Client: What chemical problem does this site pose?

Consultant: The target, a DUF1877 family protein from Promicromonosporaceae, presents an aromatic patch beside polar side chains, acidic groups and exposed backbone. A binder has to cover the greasy surface while giving the polar groups suitable partners. The structures and outcomes here are computed, so treat them as informed guesses rather than measurements.

Client: The target sequence is: MGIYFALFPVDSDLVQQDEEWLEEYTDARYREFWEWKDDQAAAVDDPRGHVMLRYQHHYMNLINPYLEAAYDIEPYSWFAGEQVGEFYYVKQPDEVTALAATLSRPAGDVRERLDSLARANLDMVGTWTPLEGLQAIGTVQGGTVDQVWELIHALHAELLAFLRRASDGGQTMIGHFSP

The starting design, a 63-residue minibinder, is: SLKEEKERLISINKEIAREAFKMIKSGGVSKGEIYYYDNILNILDIQIDALEAMVEEIEEAEQ

Folding the sequences together gives this model.
Amino acid sequence: MGIYFALFPVDSDLVQQDEEWLEEYTDARYREFWEWKDDQAAAVDDPRGHVMLRYQHHYMNLINPYLEAAYDIEPYSWFAGEQVGEFYYVKQPDEVTALAATLSRPAGDVRERLDSLARANLDMVGTWTPLEGLQAIGTVQGGTVDQVWELIHALHAELLAFLRRASDGGQTMIGHFSP
Amino acid sequence: SLKEEKERLISINKEIAREAFKMIKSGGVSKGEIYYYDNILNILDIQIDALEAMVEEIEEAEQ
């Protein structure tokens, strides 16, 4: 279980800026997603597979530095929006569309930029390279540097596809911090 | 009980995680401070996951 960060697209005419409503809505989407995971007869394109995108915290150790290096996106700003209660964030459709557009841009030499950013903040990781520091804190359980980058690129593609689907539907995005 | 103590520890760790994320989102912290609090979240994630697994094992043994 642990700490999770989850995104839930919602039709803008349904969403309410109320913590109890957001909790009920996201709980229902979470159950719907797991019903899909358990459904051996489900089609590949079953819409239940798109109701939630959830990351355990250790993926934030990859996503946040990558998005900062690639796009100058501050850590967690891609996840957050207007805060509702203690655990929920809401991004409006135009914010979702802008984020999807940003993540669609080619990202130059991210490895060198990530090393530079982490060296500027070395107090947190000591003498390691930024990627070695992320590996050392258990973000990628014993994988090679190339395997870590394959995972980073897969996470980027997954997030972008999720945001694009929501953007195409003109949807609002709920972020749920689940400690 | 052993289960109740682990559930109490889970609650404490989750409260600390909430405060750490609040600091990350406050807008008043440096990038170095953001990474500091994010490392705290990483440690708490591991501890909460382990404690929750232990509670689940206890519950299964009680059935």
């Amino acid at each position: 279980m642990g700490i999770y960060f989850a995104l839930f697209p919602v039709d803008s005419d349904l969403v309410q800026q109320d913590e109890e409503w957001l909790e009920e809505y996201t709980d229902a989407r979470y159950r719907e997603f797991w019903e899909w995971k358990d459904d051996q007869a489900a089609a590949v394109d079953d819409p239940r597979g798109h109701v939630m995108l959830r990351y355990q915290h250790h993926y934030m150790n990859l996503i946040n530095p990558y998005l900062e290096a690639a796009y100058d996106i501050e850590p967690y700003s891609w996840f957050a929006g207007e805060q509702v209660g203690e655990f929920y964030y809401v991004k409006q459709p135009d914010e979702v569309t802008a984020l999807a557009a940003t993540l669609s841009r080619p990202a130059g030499d991210v490895r060198e930029r990530l090393d530079s950013l982490a060296r500027a903040n070395l107090d947190m990781v000591g003498t390691w390279t930024p990627l070695e520091g992320l590996q050392a804190i258990g973000t990628v359980q014993g994988g090679t540097v190339d395997q870590v980058w394959e995972l980073i690129h897969a996470l980027h593609a997954e997030l972008l596809a999720f945001l694009r689907r929501a953007s195409d539907g003109g949807q609002t995005m709920i972020g749920h911090f689940s400690p | 009980s052993l289960k109740e103590e682990k559930e109490r520890l889970i609650s404490i760790n989750k409260e600390i995680a909430r405060e750490a994320f609040k600091m990350i989102k406050s807008g008043g912290v440096s990038k170095g401070e953001i990474y500091y609090y994010d490392n705290i979240l990483n440690i708490l994630d591991i501890q909460i996951d382990a404690l929750e697994a232990m509670v689940e094992e206890i519950e299964e043994a009680e059935q």

The first trial is Lys25Met, in the binder's first helix. What happens?

Consultant: Lys25 rests against the target's Ala80. The swap is predicted to bind better and becomes the running best. Methionine keeps that contact and reaches the target's Tyr89, so an uncharged chain probably suits this edge of the aromatic patch.

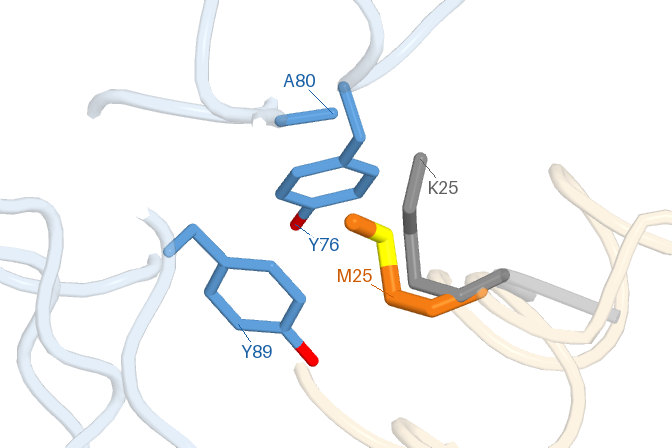
Lys25Met near target Tyr76, Ala80 and Tyr89, with the old side chain gray, the new one orange and target residues blue. These views use one predicted model apiece and draw its polar contacts as dashes; the description keeps to bonds found in a majority of the models.

Client: What about Asn42His, in the second helix?

Consultant: Asn42 touches the target's His57 and hydrogen-bonds to its Asn61. Predicted affinity is about the same, so the swap is set aside. Histidine makes the same contacts, apparently doing the same job.

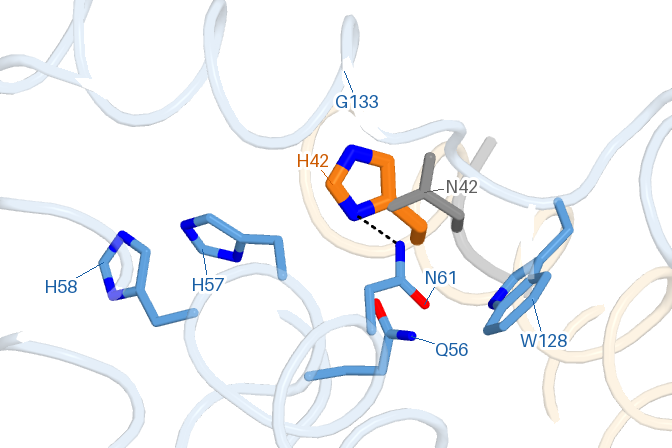
Asn42His near target His57, Asn61 and Trp128.

Client: And Ala17Trp + Arg18Phe?

Consultant: In the first helix, Ala17 touches the target's Ile3, and Arg18 lies against its Phe87 and Pro179. This pair is predicted to bind far worse. Tryptophan adds the target's Phe5, His57 and Phe177, and phenylalanine adds its Glu86 and Phe177, but binder Phe21 loses target Phe79 and Tyr89. The bulky rings may disturb neighboring packing, though neither can be blamed alone.

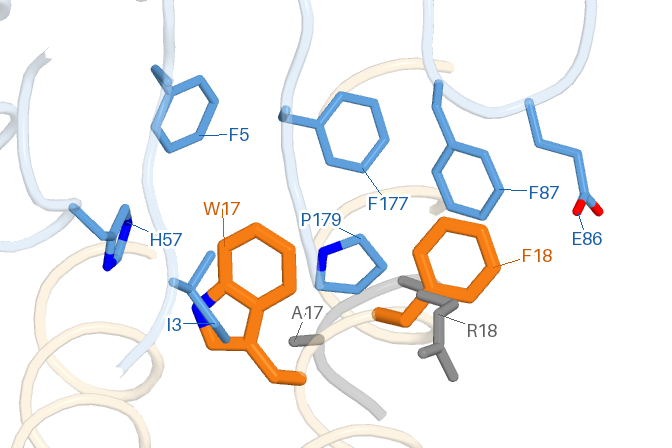
Ala17Trp + Arg18Phe near target Ile3, Phe5, Phe87 and Phe177.

Client: How does Lys22Met + Asp38Met fare?

Consultant: Lys22, in the first helix, forms a salt bridge with the target's Glu86 and touches its Phe87. Asp38, in the second, hydrogen-bonds to target His57 and Tyr76. Together the swaps are expected to reduce affinity. Met22 only grazes the target, while Met38 lies against its Asn61, Asn64 and Tyr76. Losing the salt bridge and hydrogen bonds plausibly outweighs that packing.

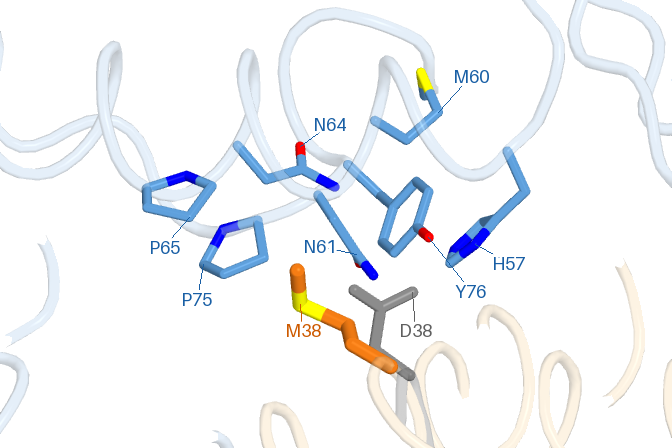
Asp38Met near target His57, Asn61, Asn64 and Tyr76.

Client: What does Phe21Val do?

Consultant: Phe21 sits in the aromatic patch, among the target's Phe5, Tyr76, Phe79, Phe87, Tyr89 and Phe177. Little change in affinity is predicted, and the running best stays. Valine still meets target Phe5, Phe87 and Phe177, which suggests that a smaller hydrophobic group can stand in for the ring.

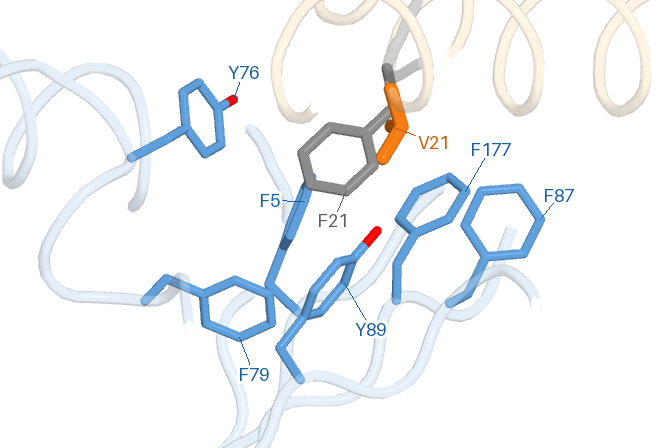
Phe21Val among target Phe5, Tyr76, Phe79, Phe87, Tyr89 and Phe177.

Client: And Arg18Asp?

Consultant: Arg18 leans on the target's Phe87 and Pro179. With aspartate, the design is predicted to bind worse. The short side chain still touches Phe87 but loses Pro179 and puts a negative charge near the target's Glu86, where repulsion is likely.

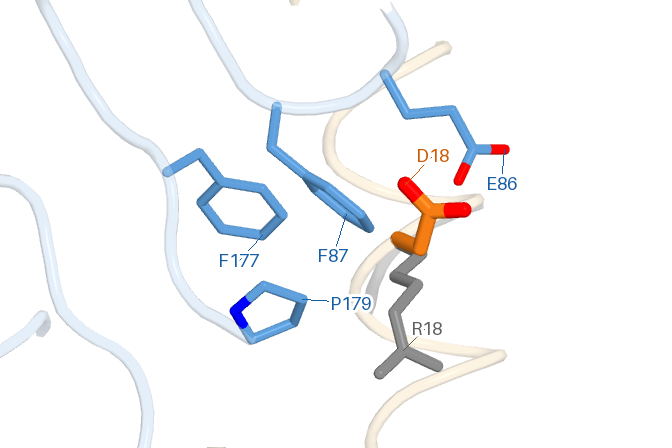
Arg18Asp near target Glu86, Phe87 and Pro179.

Client: What comes of Ile48Leu + Ala53Gly?

Consultant: Both are in the second helix. Ile48 touches the target's Gly2 and Ile3, while Ala53 has no lasting contact. The pair is expected to enhance affinity and joins Met25 in the running best. Leucine touches only Ile3, glycine stays out of contact, and binder Lys14 loses its hydrogen bond to the backbone of target Pro179. These contacts don't explain the gain, and neither swap can take the credit alone.

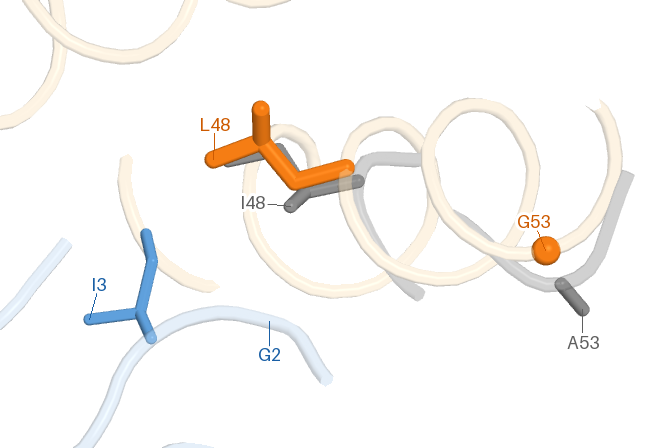
Ile48Leu + Ala53Gly, with target Gly2 and Ile3.

Client: How about Ala17Gly + Leu41Arg?

Consultant: Ala17 now only brushes the target's Ile3, Phe177 and Pro179. Leu41, in the second helix, rests on target His57. The variant is predicted to bind far worse. No reliable binding arrangement emerges, so its contacts are unknown. Glycine may weaken the helix, or arginine may bring charge into a spot suited to a hydrophobic group.

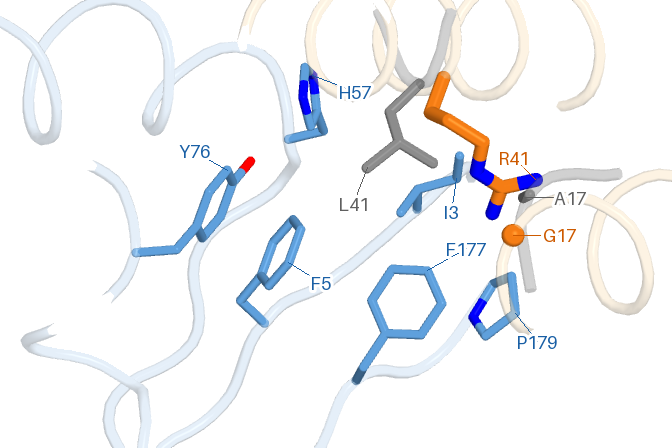
Ala17Gly + Leu41Arg laid onto the earlier design's pose, near target Ile3, His57 and Phe177.

Client: And Phe21Met + Asn42His?

Consultant: Phe21 occupies the target's aromatic patch, and Asn42 touches its His57 and hydrogen-bonds to its Asn61. This combination is predicted to bind better, and both swaps enter the running best. Methionine nestles against target Phe5, Phe79, Phe87 and Phe177, while histidine keeps only the Asn61 bond. Since Asn42His alone made little difference earlier, methionine's flexible fit is the likelier cause, though that swap is not isolated.

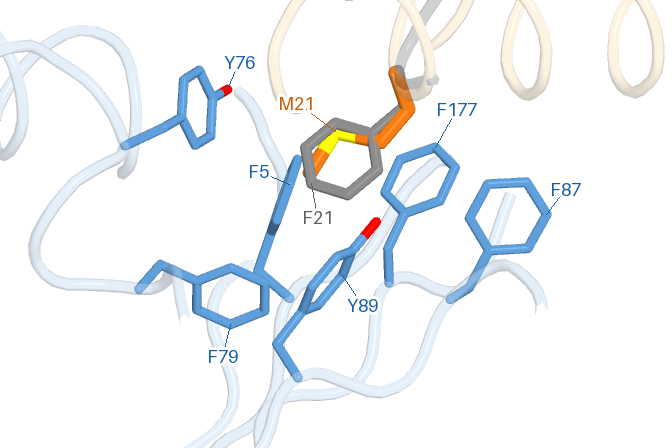
Phe21Met among target Phe5, Phe79, Phe87 and Phe177.

Client: What happens with Asp38Glu + Asn39Asp?

Consultant: Asp38 hydrogen-bonds to the target's His57 and Tyr76, while neighboring Asn39 skims its Thr127 and Trp128. Expect a large reduction in predicted affinity. Glu38 trades those bonds for others with target Gln56, Asn61 and Asn64, and Asp39 only grazes Trp128. Binder Asp45 also loses its bond to Gln56. The longer acid may misplace its charged end, but the extra negative charge next door could contribute too.

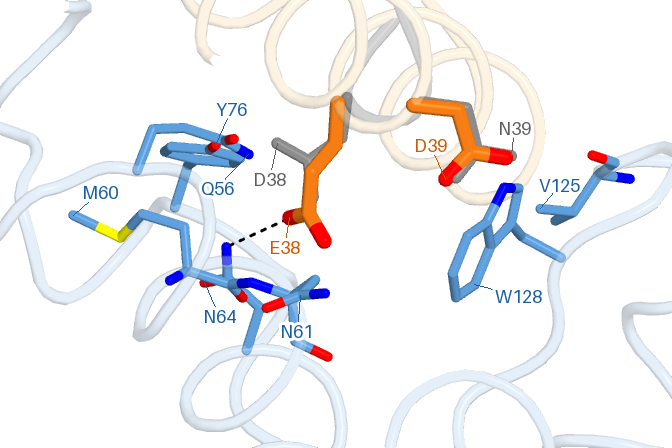
Asp38Glu + Asn39Asp near target Gln56, Asn61, Asn64, Tyr76 and Trp128.

Client: And Met21Ala?

Consultant: Met21 contacts the target's Phe5, Phe79, Phe87 and Phe177. Alanine is expected to reduce affinity. It reaches only Phe177, and binder Lys22 loses its salt bridge to target Glu86. Valine was tolerated earlier, so a lone methyl group seems too small to fill this space.

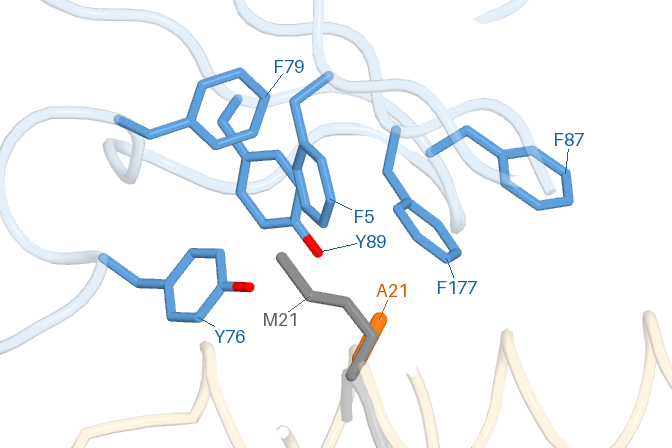
Met21Ala among target Phe5, Phe79, Phe87 and Phe177.

Client: What about Lys14Trp + Leu41Tyr?

Consultant: Lys14, in the first helix, touches the target's Pro179, and Leu41 now meets its His57 and Phe177. The resulting design is predicted to bind far worse. Its placement on the target is too uncertain to read contacts from. Either ring might be too bulky for its position.

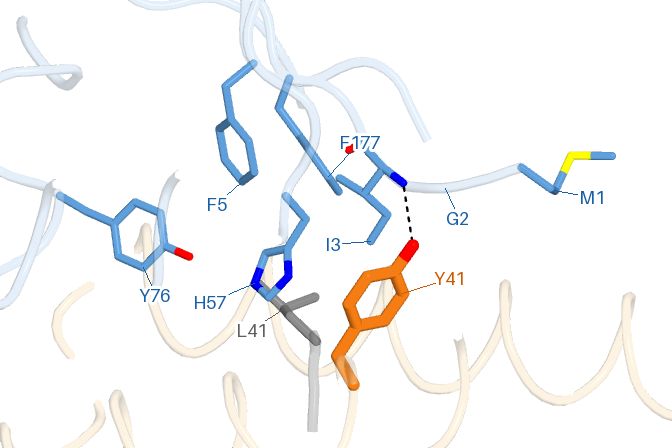
Leu41Tyr near target Ile3, Phe5, His57 and Phe177.

Client: How does Arg18Trp + Leu48Gln compare?

Consultant: Arg18 lies against the target's Phe87 and Pro179, and Leu48 against its Ile3. These swaps are expected to reduce affinity. Tryptophan touches target Glu86, Phe87 and Phe177, but binder Met21 and Lys22 lose Phe87, and the Lys22 salt bridge disappears. Glutamine leaves Ile3 and hydrogen-bonds to the backbone of target Gly2. Crowding by the ring, lost hydrophobic packing, or both could be responsible.

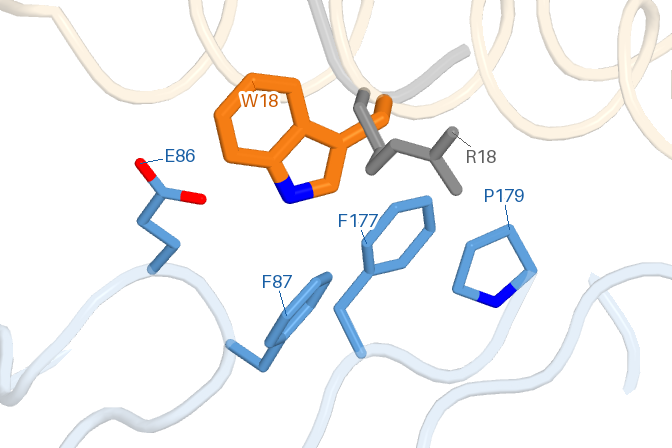
Arg18Trp near target Glu86, Phe87, Phe177 and Pro179.

Client: And His42Gln?

Consultant: His42 hydrogen-bonds to the target's Asn61. The variant is predicted to bind about as well, so histidine stays. Glutamine preserves the bond, suggesting that several polar side chains can serve here.

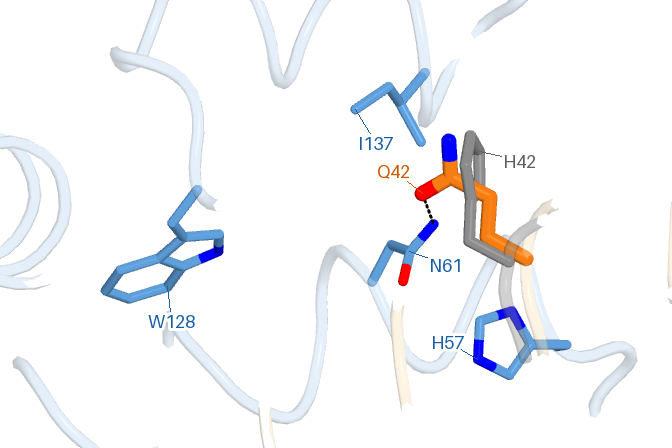
His42Gln near target His57, Asn61 and Trp128.

Client: What does Ala17Met + Met25Phe do?

Consultant: Ala17 makes only glancing contact with the target, and Met25 touches its Ala80 and Tyr89. A sharp reduction in affinity is expected. Met17 meets target Ile3, and Phe25 adds its Tyr76 and Phe79. Meanwhile binder Lys22 loses target Phe87, Leu41 loses target Phe177, and Asp45 loses its bond to target Gln56. The added bulk may shift the helices, though the cause could lie with either swap.

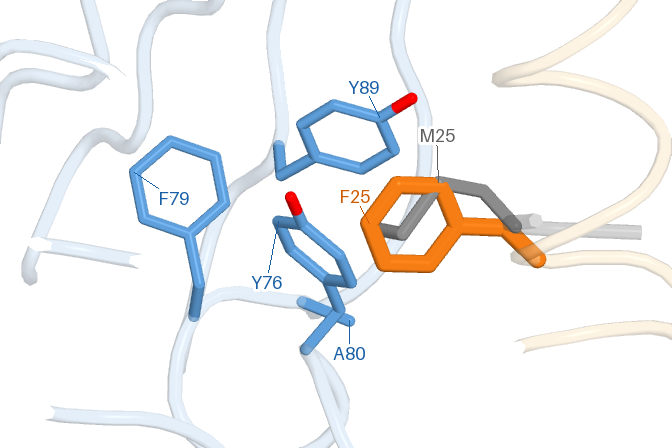
Met25Phe near target Tyr76, Phe79, Ala80 and Tyr89.

Client: And Lys22Phe + Glu52Phe?

Consultant: Lys22 pairs with the target's Glu86 and touches its Phe87. Glu52, in the second helix, touches target Met1 and hydrogen-bonds to the backbone of target Gly2. This variant is predicted to bind far worse. Phe22 finds no stable contact, and Phe52 keeps only Met1. The rings probably offer too little to replace a salt bridge and a hydrogen bond.

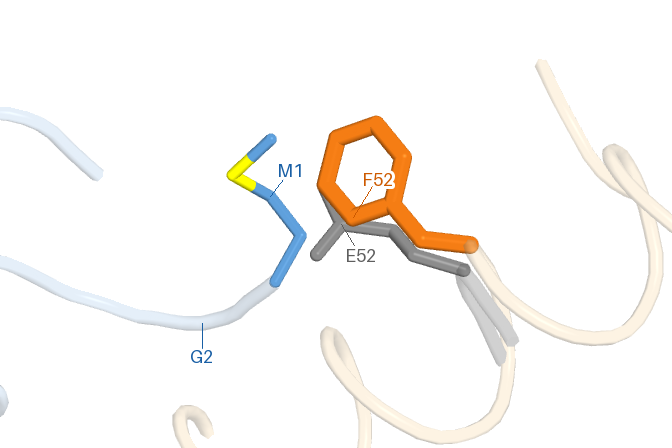
Glu52Phe near target Met1 and Gly2.

Client: Which design comes out best overall?

Consultant: The one carrying Phe21Met + Lys25Met + Asn42His + Ile48Leu + Ala53Gly. It is predicted to bind far better than the start, with a confidently modelled interface. Its sequence is: SLKEEKERLISINKEIAREAMKMIMSGGVSKGEIYYYDNILHILDIQLDALEGMVEEIEEAEQ

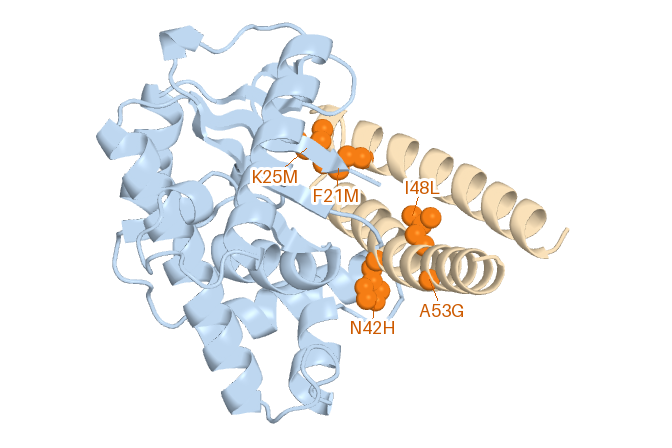
The final complex, with the target pale blue, the binder pale orange and side chains that differ from the start as orange spheres.

Client: So what does this target want from a binder?

Consultant: On the binder's first helix, the predictions favor flexible hydrophobic side chains against the aromatic patch: methionine at 21 among the target's phenylalanines, and methionine at 25 against its Ala80 and Tyr89. Beside them, they favor keeping arginine at 18 over target Phe87 and Pro179, and lysine at 22 paired with target Glu86.

On the second helix, they favor aspartate at 38 for target His57 and Tyr76, leucine at 41 and 48 for hydrophobic packing, and a hydrogen-bonding partner at 42 for target Asn61. Glu52 holds the backbone at the target's N-terminus. Binder Lys31 and Tyr35 engage target Glu68, and Asp45 bonds to target Gln56 and the Ile3 backbone, though no trial swaps these three.

The predictions disfavor an acid at binder position 18 and a side chain as small as alanine at 21. Less certainly, because the swaps come in pairs, they disfavor replacing Ala17, Lys22, Asp38 or Leu41. Every trial that introduces phenylalanine, tyrosine or tryptophan is predicted to bind worse, so even on this aromatic surface, avoid bulk that disturbs the neighboring packing and polar bonds.